Scientist: The target is the probable chemoreceptor glutamine deamidase CheD 2 from Syntrophus aciditrophicus, with this sequence: MNSKAIKPSCEYFLLPGYIFMSPEPYLISTVVGSSVAVALWDADSKLGGMLSFLYPFRESSAESTAIYGNVAITYMVRMFREEGAKKKNLRSQIFGGAESDCCEADQIAHENVKTARSVLKKHGIKVISEDVGGRLGRKIVYNTFQNEALIYKVNTLRNSDWYPYDGQGRQA

The starting binder is a nanobody, numbered sequentially along its chain: QVQLQESGGGLVQAGGSLRLSCTTSGFTFSSYAFSWFRQAPGEEREFVGAISWSGGRTDYADSVKGRFTISRDNAKNTFYLQMNSLKTEDTAVYYCAAKTRFVYTSSGTTYTEYDYWGQGTQVTVSS

Modelled complex:
Amino acid sequence: MNSKAIKPSCEYFLLPGYIFMSPEPYLISTVVGSSVAVALWDADSKLGGMLSFLYPFRESSAESTAIYGNVAITYMVRMFREEGAKKKNLRSQIFGGAESDCCEADQIAHENVKTARSVLKKHGIKVISEDVGGRLGRKIVYNTFQNEALIYKVNTLRNSDWYPYDGQGRQA
Amino acid sequence: QVQLQESGGGLVQAGGSLRLSCTTSGFTFSSYAFSWFRQAPGEEREFVGAISWSGGRTDYADSVKGRFTISRDNAKNTFYLQMNSLKTEDTAVYYCAAKTRFVYTSSGTTYTEYDYWGQGTQVTVSS
């Protein structure tokens, strides 16, 4: 491991259906089961962020929420571009999509991963890493400055693993 | 310790100009977007304008478009509000604010709080 890596002092706990981005170095923590998290990173400026979505696709313009993969990814790309990032310099990583014993949950997990790949490809954004599928949930800690993720595979996700705070987001 | 310090406020005649400065320390200036807000007595704080962390995008309230210009100087850790063609309605305490966290919520609204605020500088426009 490179001993010169910057250790971010700022932390953000990413809830399902949220998108977080900052030019400051952050450790972004999240938990995914059948859901999918996508890290996005601008190699030029070190602008980094992460989103988490629960369901693959929404066509309705009446409800534009980041709980749907196509909406979340498209909006995060817009957020990066509004801050000056160029699509050709963006790198992405996909996490999650764990399969379960329930047939419906397996289909959602698969469709979530498929949606993430499809939408990122549609935007011309490189996917440089995937850690998807399998039967284990994931706890993820993403370092935005170094574009590095630590992934802990778990058999069971507790409520505290989903909401590491008291259910309230904390701003710095 | 983080500091945002406004300066350049004062008394000016209608039609005149002022330039406000917000000098910062204690954080990486180039990683922050900055905004100006103002508050007249008895009123809520209102947005005046903003500049992105890269400097490539600015945004202004309709009431000040064409009269006010925001800029930043990363070498001096300072951002500015140039106010031209001032009106008596521009009388207020002006605050600078800085943010680096950009959040989009599941409800489709942006939940964005500014990380730091200055103490404000008074601008008074006399007729």

Where does it sit?

Colleague: Its CDR3 loop pairs backbone to backbone with the target strand running from Gly17 to Ser22. CDR1 meets the following loop at Glu24, and CDR2 reaches a target helix carrying Glu82 and Glu83. All structures and outcomes here are computed predictions, not measurements.

Scientist: Binder Ala14 is a framework residue with no steady target contact. Does binding rise after alanine 14 to proline?

Colleague: No, predicted binding stays flat, so the starting design remains our reference. Proline makes no steady contact either, which probably explains the indifference.

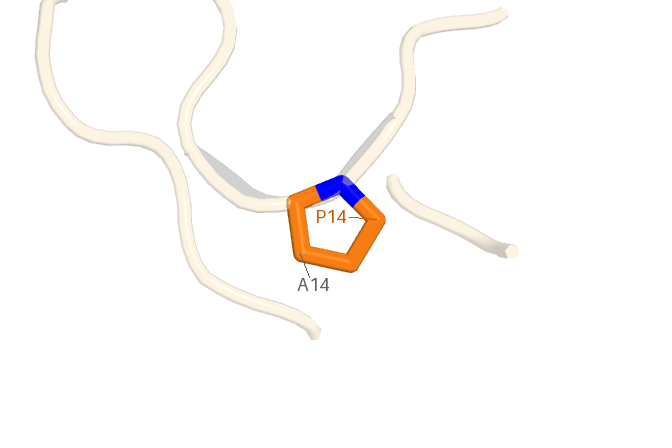
Alanine 14 to proline, with the old side chain gray and the new one orange; target residues, blue in close-ups, are too distant to appear. Throughout, dashed lines are the polar contacts of just the one model drawn; only those that persist from model to model count as bonds in the text.

Scientist: In CDR3, Ser106 rests against target Gly17 and shares a backbone hydrogen bond with it. Is serine 106 to glycine an upgrade?

Colleague: No, it's predicted to be a sideways move, and it isn't kept. Glycine loses that bond and only grazes target Ser64 and Thr65, suggesting that this end of the strand pairing is dispensable.

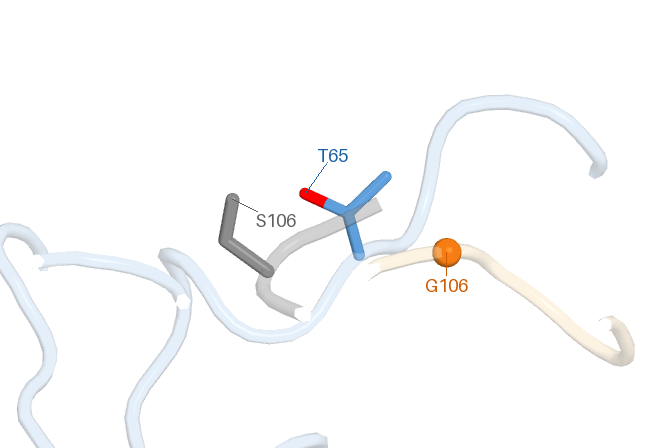
Serine 106 to glycine, near target Thr65.

Scientist: So if I introduce glutamate 6 to alanine and threonine 88 to alanine, both framework positions off the interface, does binding go down?

Colleague: No, predicted binding goes up, and this mutant becomes the reference. Neither alanine engages the target, and binder Arg57 loses its salt bridge to target Glu82, so the contacts don't explain the gain.

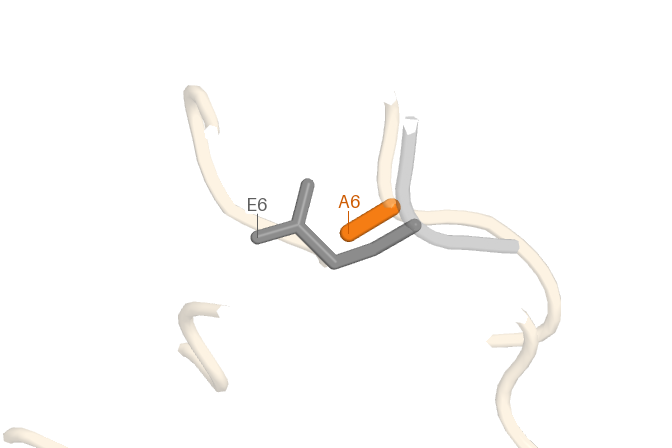
Glutamate 6 to alanine, with no target residue nearby.

Scientist: In this reference, Ser31 of CDR1 hydrogen-bonds to target Glu24. Does serine 31 to lysine hurt binding?

Colleague: No, modelled binding is essentially unchanged, and the reference stands. Lysine lies against Glu24 without the hydrogen bond or a salt bridge. Opposite charges don't necessarily pair just because they are close.

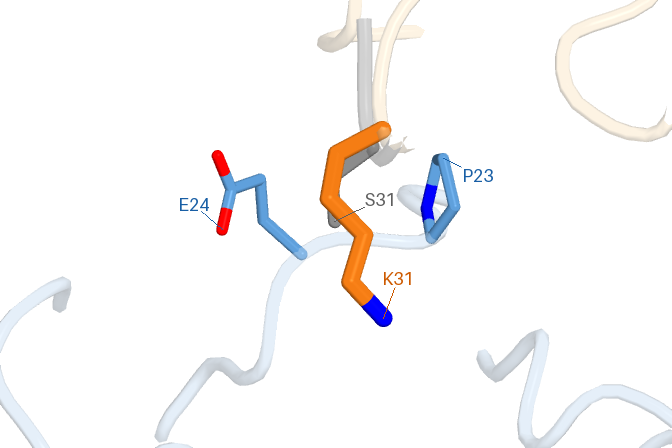
Serine 31 to lysine, beside target Pro23 and Glu24.

Scientist: Now combine serine 31 to lysine, glycine 49 to serine and serine 106 to glycine. Ser31 touches target Glu24, Ser106 touches target Gly17 and Tyr18, and framework Gly49 has no steady partner. Does binding rise?

Colleague: Yes, it rises in the prediction, and all three are carried forward. Lys31 lies against target Pro23 and Glu24, Gly106 skims target Ser64 and Ala66, and Ser49 stays off the interface. In CDR2, Ser52 takes over from Trp53 in hydrogen-bonding to target Glu83, Trp53 reaches target Met21, and Arg57 regains its salt bridge. A better-seated CDR2 may be the reason. The mutations at 31 and 106 are each neutral alone, but Ser49 isn't tested separately, so the credit belongs to the combination.

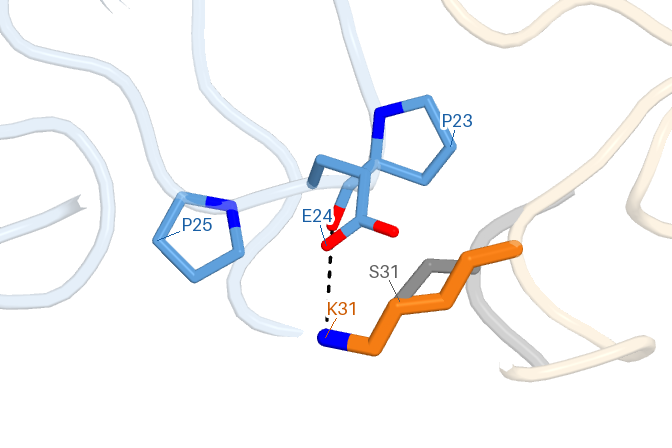
Serine 31 to lysine, with target Pro23, Glu24 and Pro25.

Scientist: Binder Tyr32 just brushes target Glu24, while Trp53 nestles against target Met21, Pro23, Leu47 and Glu83. Is tyrosine 32 to lysine with tryptophan 53 to lysine an upgrade?

Colleague: No, it's a large predicted downgrade, and it is dropped. The mutant can't be placed reliably on the target, so its contacts are unknown. Lysine probably can't replace a broad aromatic ring on that mostly nonpolar patch, though either mutation could contribute.

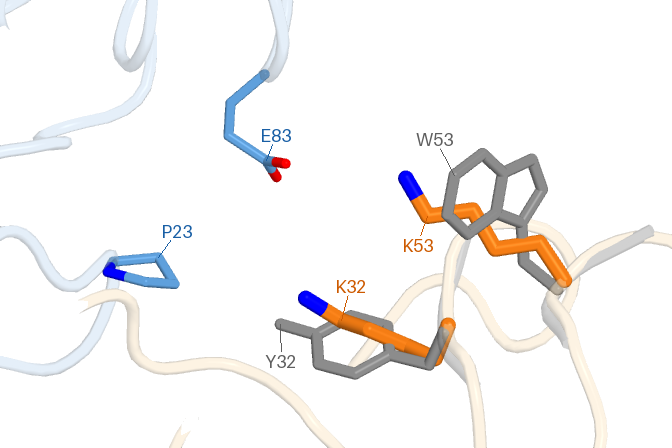
Tryptophan 53 to lysine and tyrosine 32 to lysine, with target Pro23 and Glu83.

Scientist: Phe34 in CDR1 and Ala50 in CDR2 have no lasting target contact. If I introduce phenylalanine 34 to methionine and alanine 50 to phenylalanine, does binding go down?

Colleague: No, computed binding goes up, giving a new reference. Neither new residue engages the target, and the contacts are unchanged. Different packing beneath the loops is possible, but that is a guess.

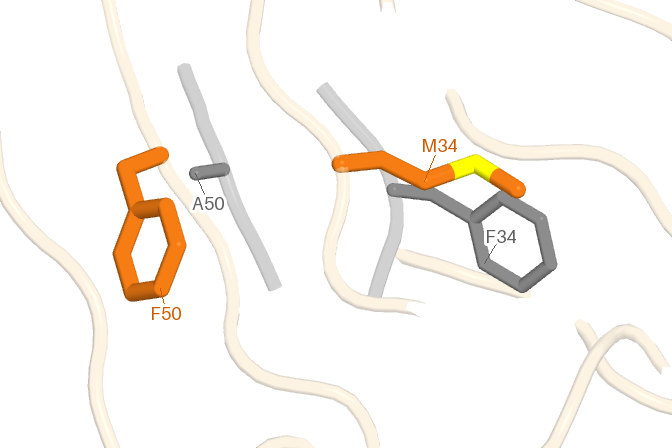
Phenylalanine 34 to methionine and alanine 50 to phenylalanine, with no target residue nearby.

Scientist: Does lysine 87 to arginine, at a framework position away from the target, hurt binding?

Colleague: No, predicted binding is about the same, so Lys87 stays. Arginine keeps the charge and also makes no contact. Polar contacts appear elsewhere, including a salt bridge from binder Arg57 to target Glu83, without evident benefit.

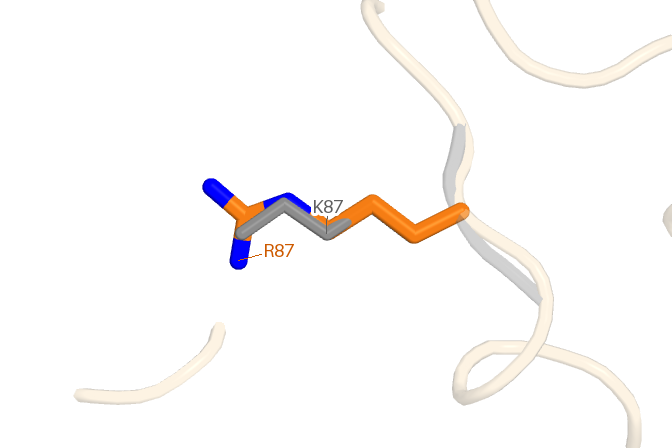
Lysine 87 to arginine, with no target residue nearby.

Scientist: Take glutamine 1 to alanine, leucine 11 to phenylalanine and serine 52 to threonine. Only Ser52 touches the target, through its hydrogen bond to Glu83. Does binding rise?

Colleague: No, it's predicted to fall, and the reference stands. Thr52 loses the bond and hardly reaches Glu83, while binder Trp53 loses contact with target Leu47. The other two positions remain off the interface, which makes Thr52 a suspect, though this mutant doesn't isolate it.

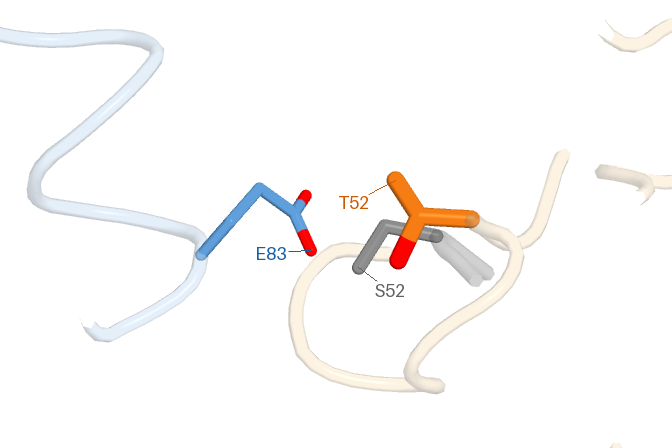
Serine 52 to threonine, beside target Glu83.

Scientist: Binder Tyr32 grazes target Glu24. Tyr104 in CDR3 lies against target Ile19 and Tyr75, with a backbone hydrogen bond to Ile19. Is tyrosine 32 to leucine with tyrosine 104 to tryptophan an upgrade?

Colleague: No, the prediction is a sideways move, and neither is kept. Trp104 preserves those contacts and adds target Ala66 and Val71. However, Leu32 makes no steady contact, binder Lys31 and Thr100 leave Glu24, and Thr100 loses a hydrogen bond to target Ser22. The gains and losses may cancel.

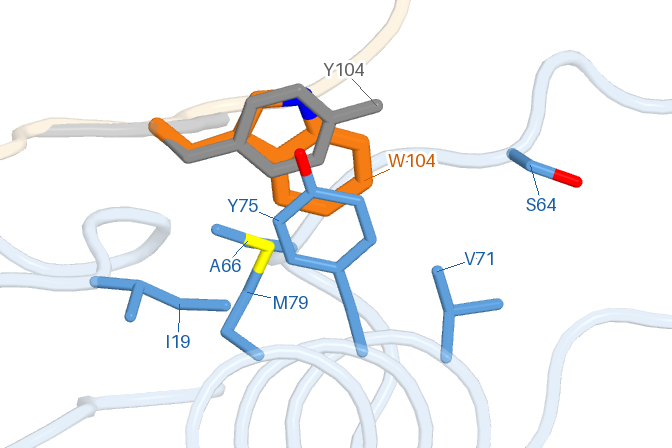
Tyrosine 104 to tryptophan, among target Ile19, Ala66, Val71 and Tyr75.

Scientist: Framework Leu11 and Ser35 in CDR1 both lack steady target contacts. If I introduce leucine 11 to phenylalanine and serine 35 to glycine, does binding go down?

Colleague: No, predicted binding goes up slightly, and this becomes the reference. Both new residues stay clear of the target, so the contacts offer no explanation.

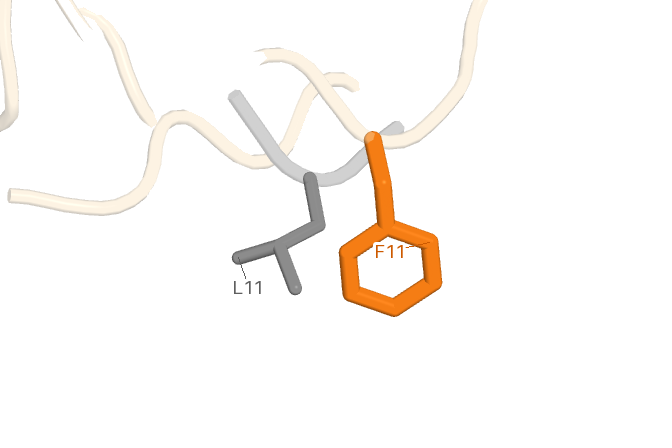
Leucine 11 to phenylalanine, with no target residue nearby.

Scientist: Framework Val93 is also off the interface. Does valine 93 to threonine hurt binding?

Colleague: No, computed binding is essentially unchanged, and valine stays. Threonine is similar in shape and makes no contact either. CDR3 gains contacts with target Thr65 and Tyr18 and loses one with Phe20, apparently to little net effect.

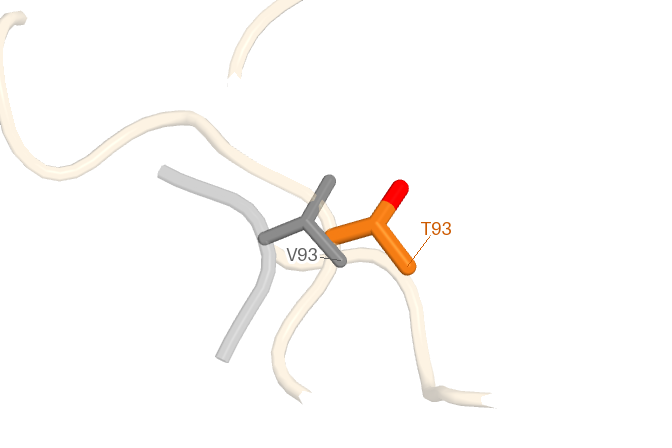
Valine 93 to threonine, with no target residue nearby.

Scientist: Binder Ser52 hydrogen-bonds to target Glu83. Thr100 in CDR3 bonds to target Ser22 through both backbone and side chain, and touches Glu24. Does binding rise after serine 52 to leucine and threonine 100 to methionine?

Colleague: No, predicted binding falls sharply, and both are discarded. Leu52 still touches Glu83, and Met100 keeps the backbone bond and the Glu24 contact, but both side-chain hydrogen bonds disappear. Nonpolar groups probably suit these polar partners poorly, though the blame can't be divided between them.

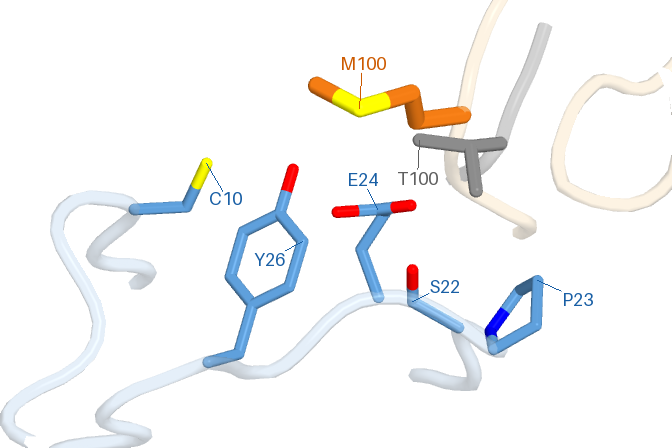
Threonine 100 to methionine, near target Ser22, Pro23, Glu24 and Tyr26.

Scientist: Is serine 52 to threonine with valine 93 to threonine an upgrade? Ser52 has its bond to target Glu83, and Val93 has no contact.

Colleague: No, it's a predicted downgrade and isn't kept. Thr52 holds the bond this time and also presses against Glu83, while Thr93 stays off the interface. Since the mutation at 93 is neutral alone, position 52 is the likelier cause.

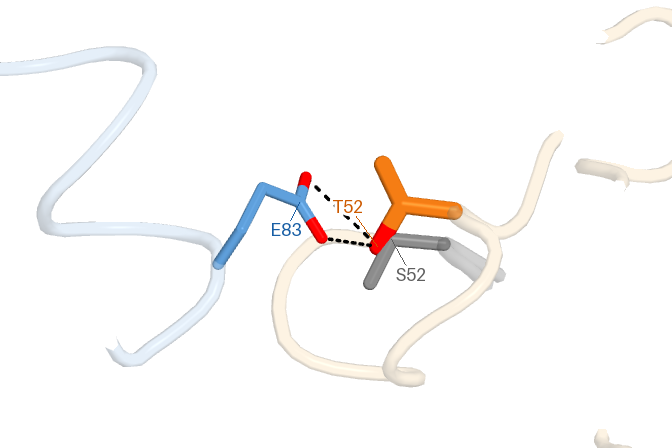
Serine 52 to threonine, with target Glu83.

Scientist: So if I pair serine 52 to threonine, at that same Glu83 contact, with lysine 87 to arginine, away from the target, does binding go down?

Colleague: Yes, modelled binding drops, and the reference holds. Thr52 touches Glu83 without a hydrogen bond, Arg87 makes no contact, and binder Tyr104 loses its packing against target Ile19. Arg87 is neutral in an earlier reference, which again points to Thr52.

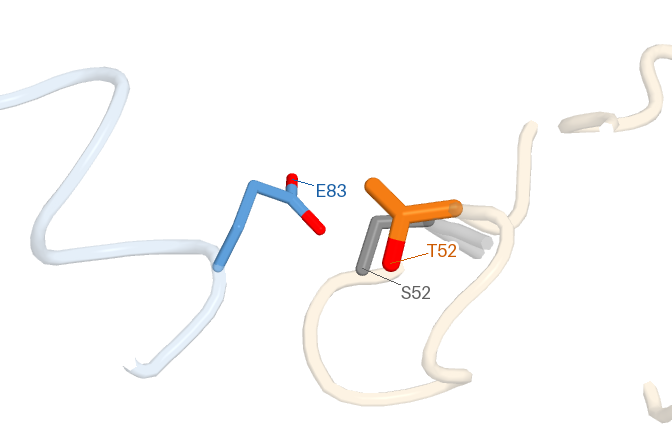
Serine 52 to threonine, next to target Glu83.

Scientist: Does serine 52 to threonine alone hurt binding, given the serine's hydrogen bond to target Glu83?

Colleague: Yes, it hurts predicted binding, so serine stays. Threonine keeps the bond and adds packing against Glu83, so a lost hydrogen bond can't be the whole explanation. Its extra methyl group may crowd the site or shift CDR2, which would also fit the result for the mutant carrying the bulkier leucine.

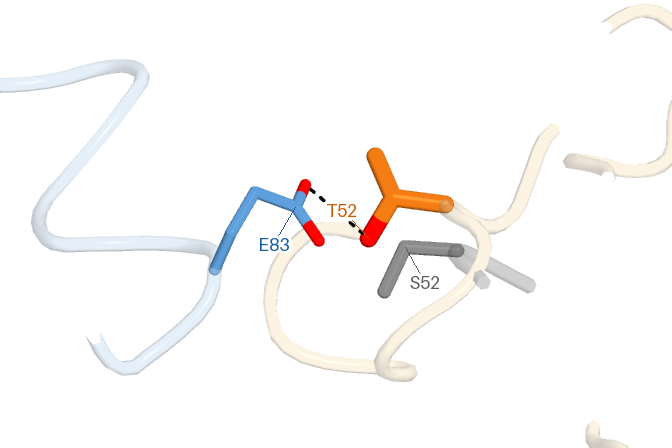
Serine 52 to threonine, shown against target Glu83.

Scientist: Which design comes out best overall?

Colleague: The reference that gains Phe11 and Gly35, on top of Ala6, Ala88, Lys31, Ser49, Gly106, Met34 and Phe50. Its predicted binding is far better than that of the start, with moderate confidence in the modelled interface. Its sequence is: QVQLQASGGGFVQAGGSLRLSCTTSGFTFSKYAMGWFRQAPGEEREFVSFISWSGGRTDYADSVKGRFTISRDNAKNTFYLQMNSLKAEDTAVYYCAAKTRFVYTGSGTTYTEYDYWGQGTQVTVSS

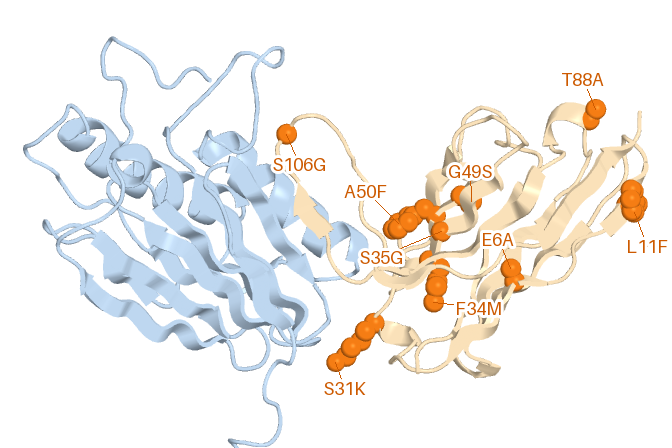
The final complex, with the target pale blue, the binder pale orange and side chains that differ from the start as orange spheres.

Scientist: What does this target want from a binder?

Colleague: The predictions favor a CDR3 that pairs with the target strand, with the backbones of binder Phe102 and Tyr104 bonded to target Met21 and Ile19. Aromatic and nonpolar side chains from 102 to 104 cover that surface, and Thr100 offers a hydroxyl to target Ser22. In CDR2, they favor a small, polar Ser52 facing target Glu83, a broad Trp53 over target Met21, Pro23 and Leu47, and a positive Arg57 beside target Glu82.

Positions off the interface are worth varying, since every predicted gain includes some, although always in combination. The predictions argue most clearly against extra bulk at binder position 52, even a methyl group. They also disfavor replacing the hydroxyls at 52 and 100 together with nonpolar side chains, or the aromatics at 32 and 53 together with lysines.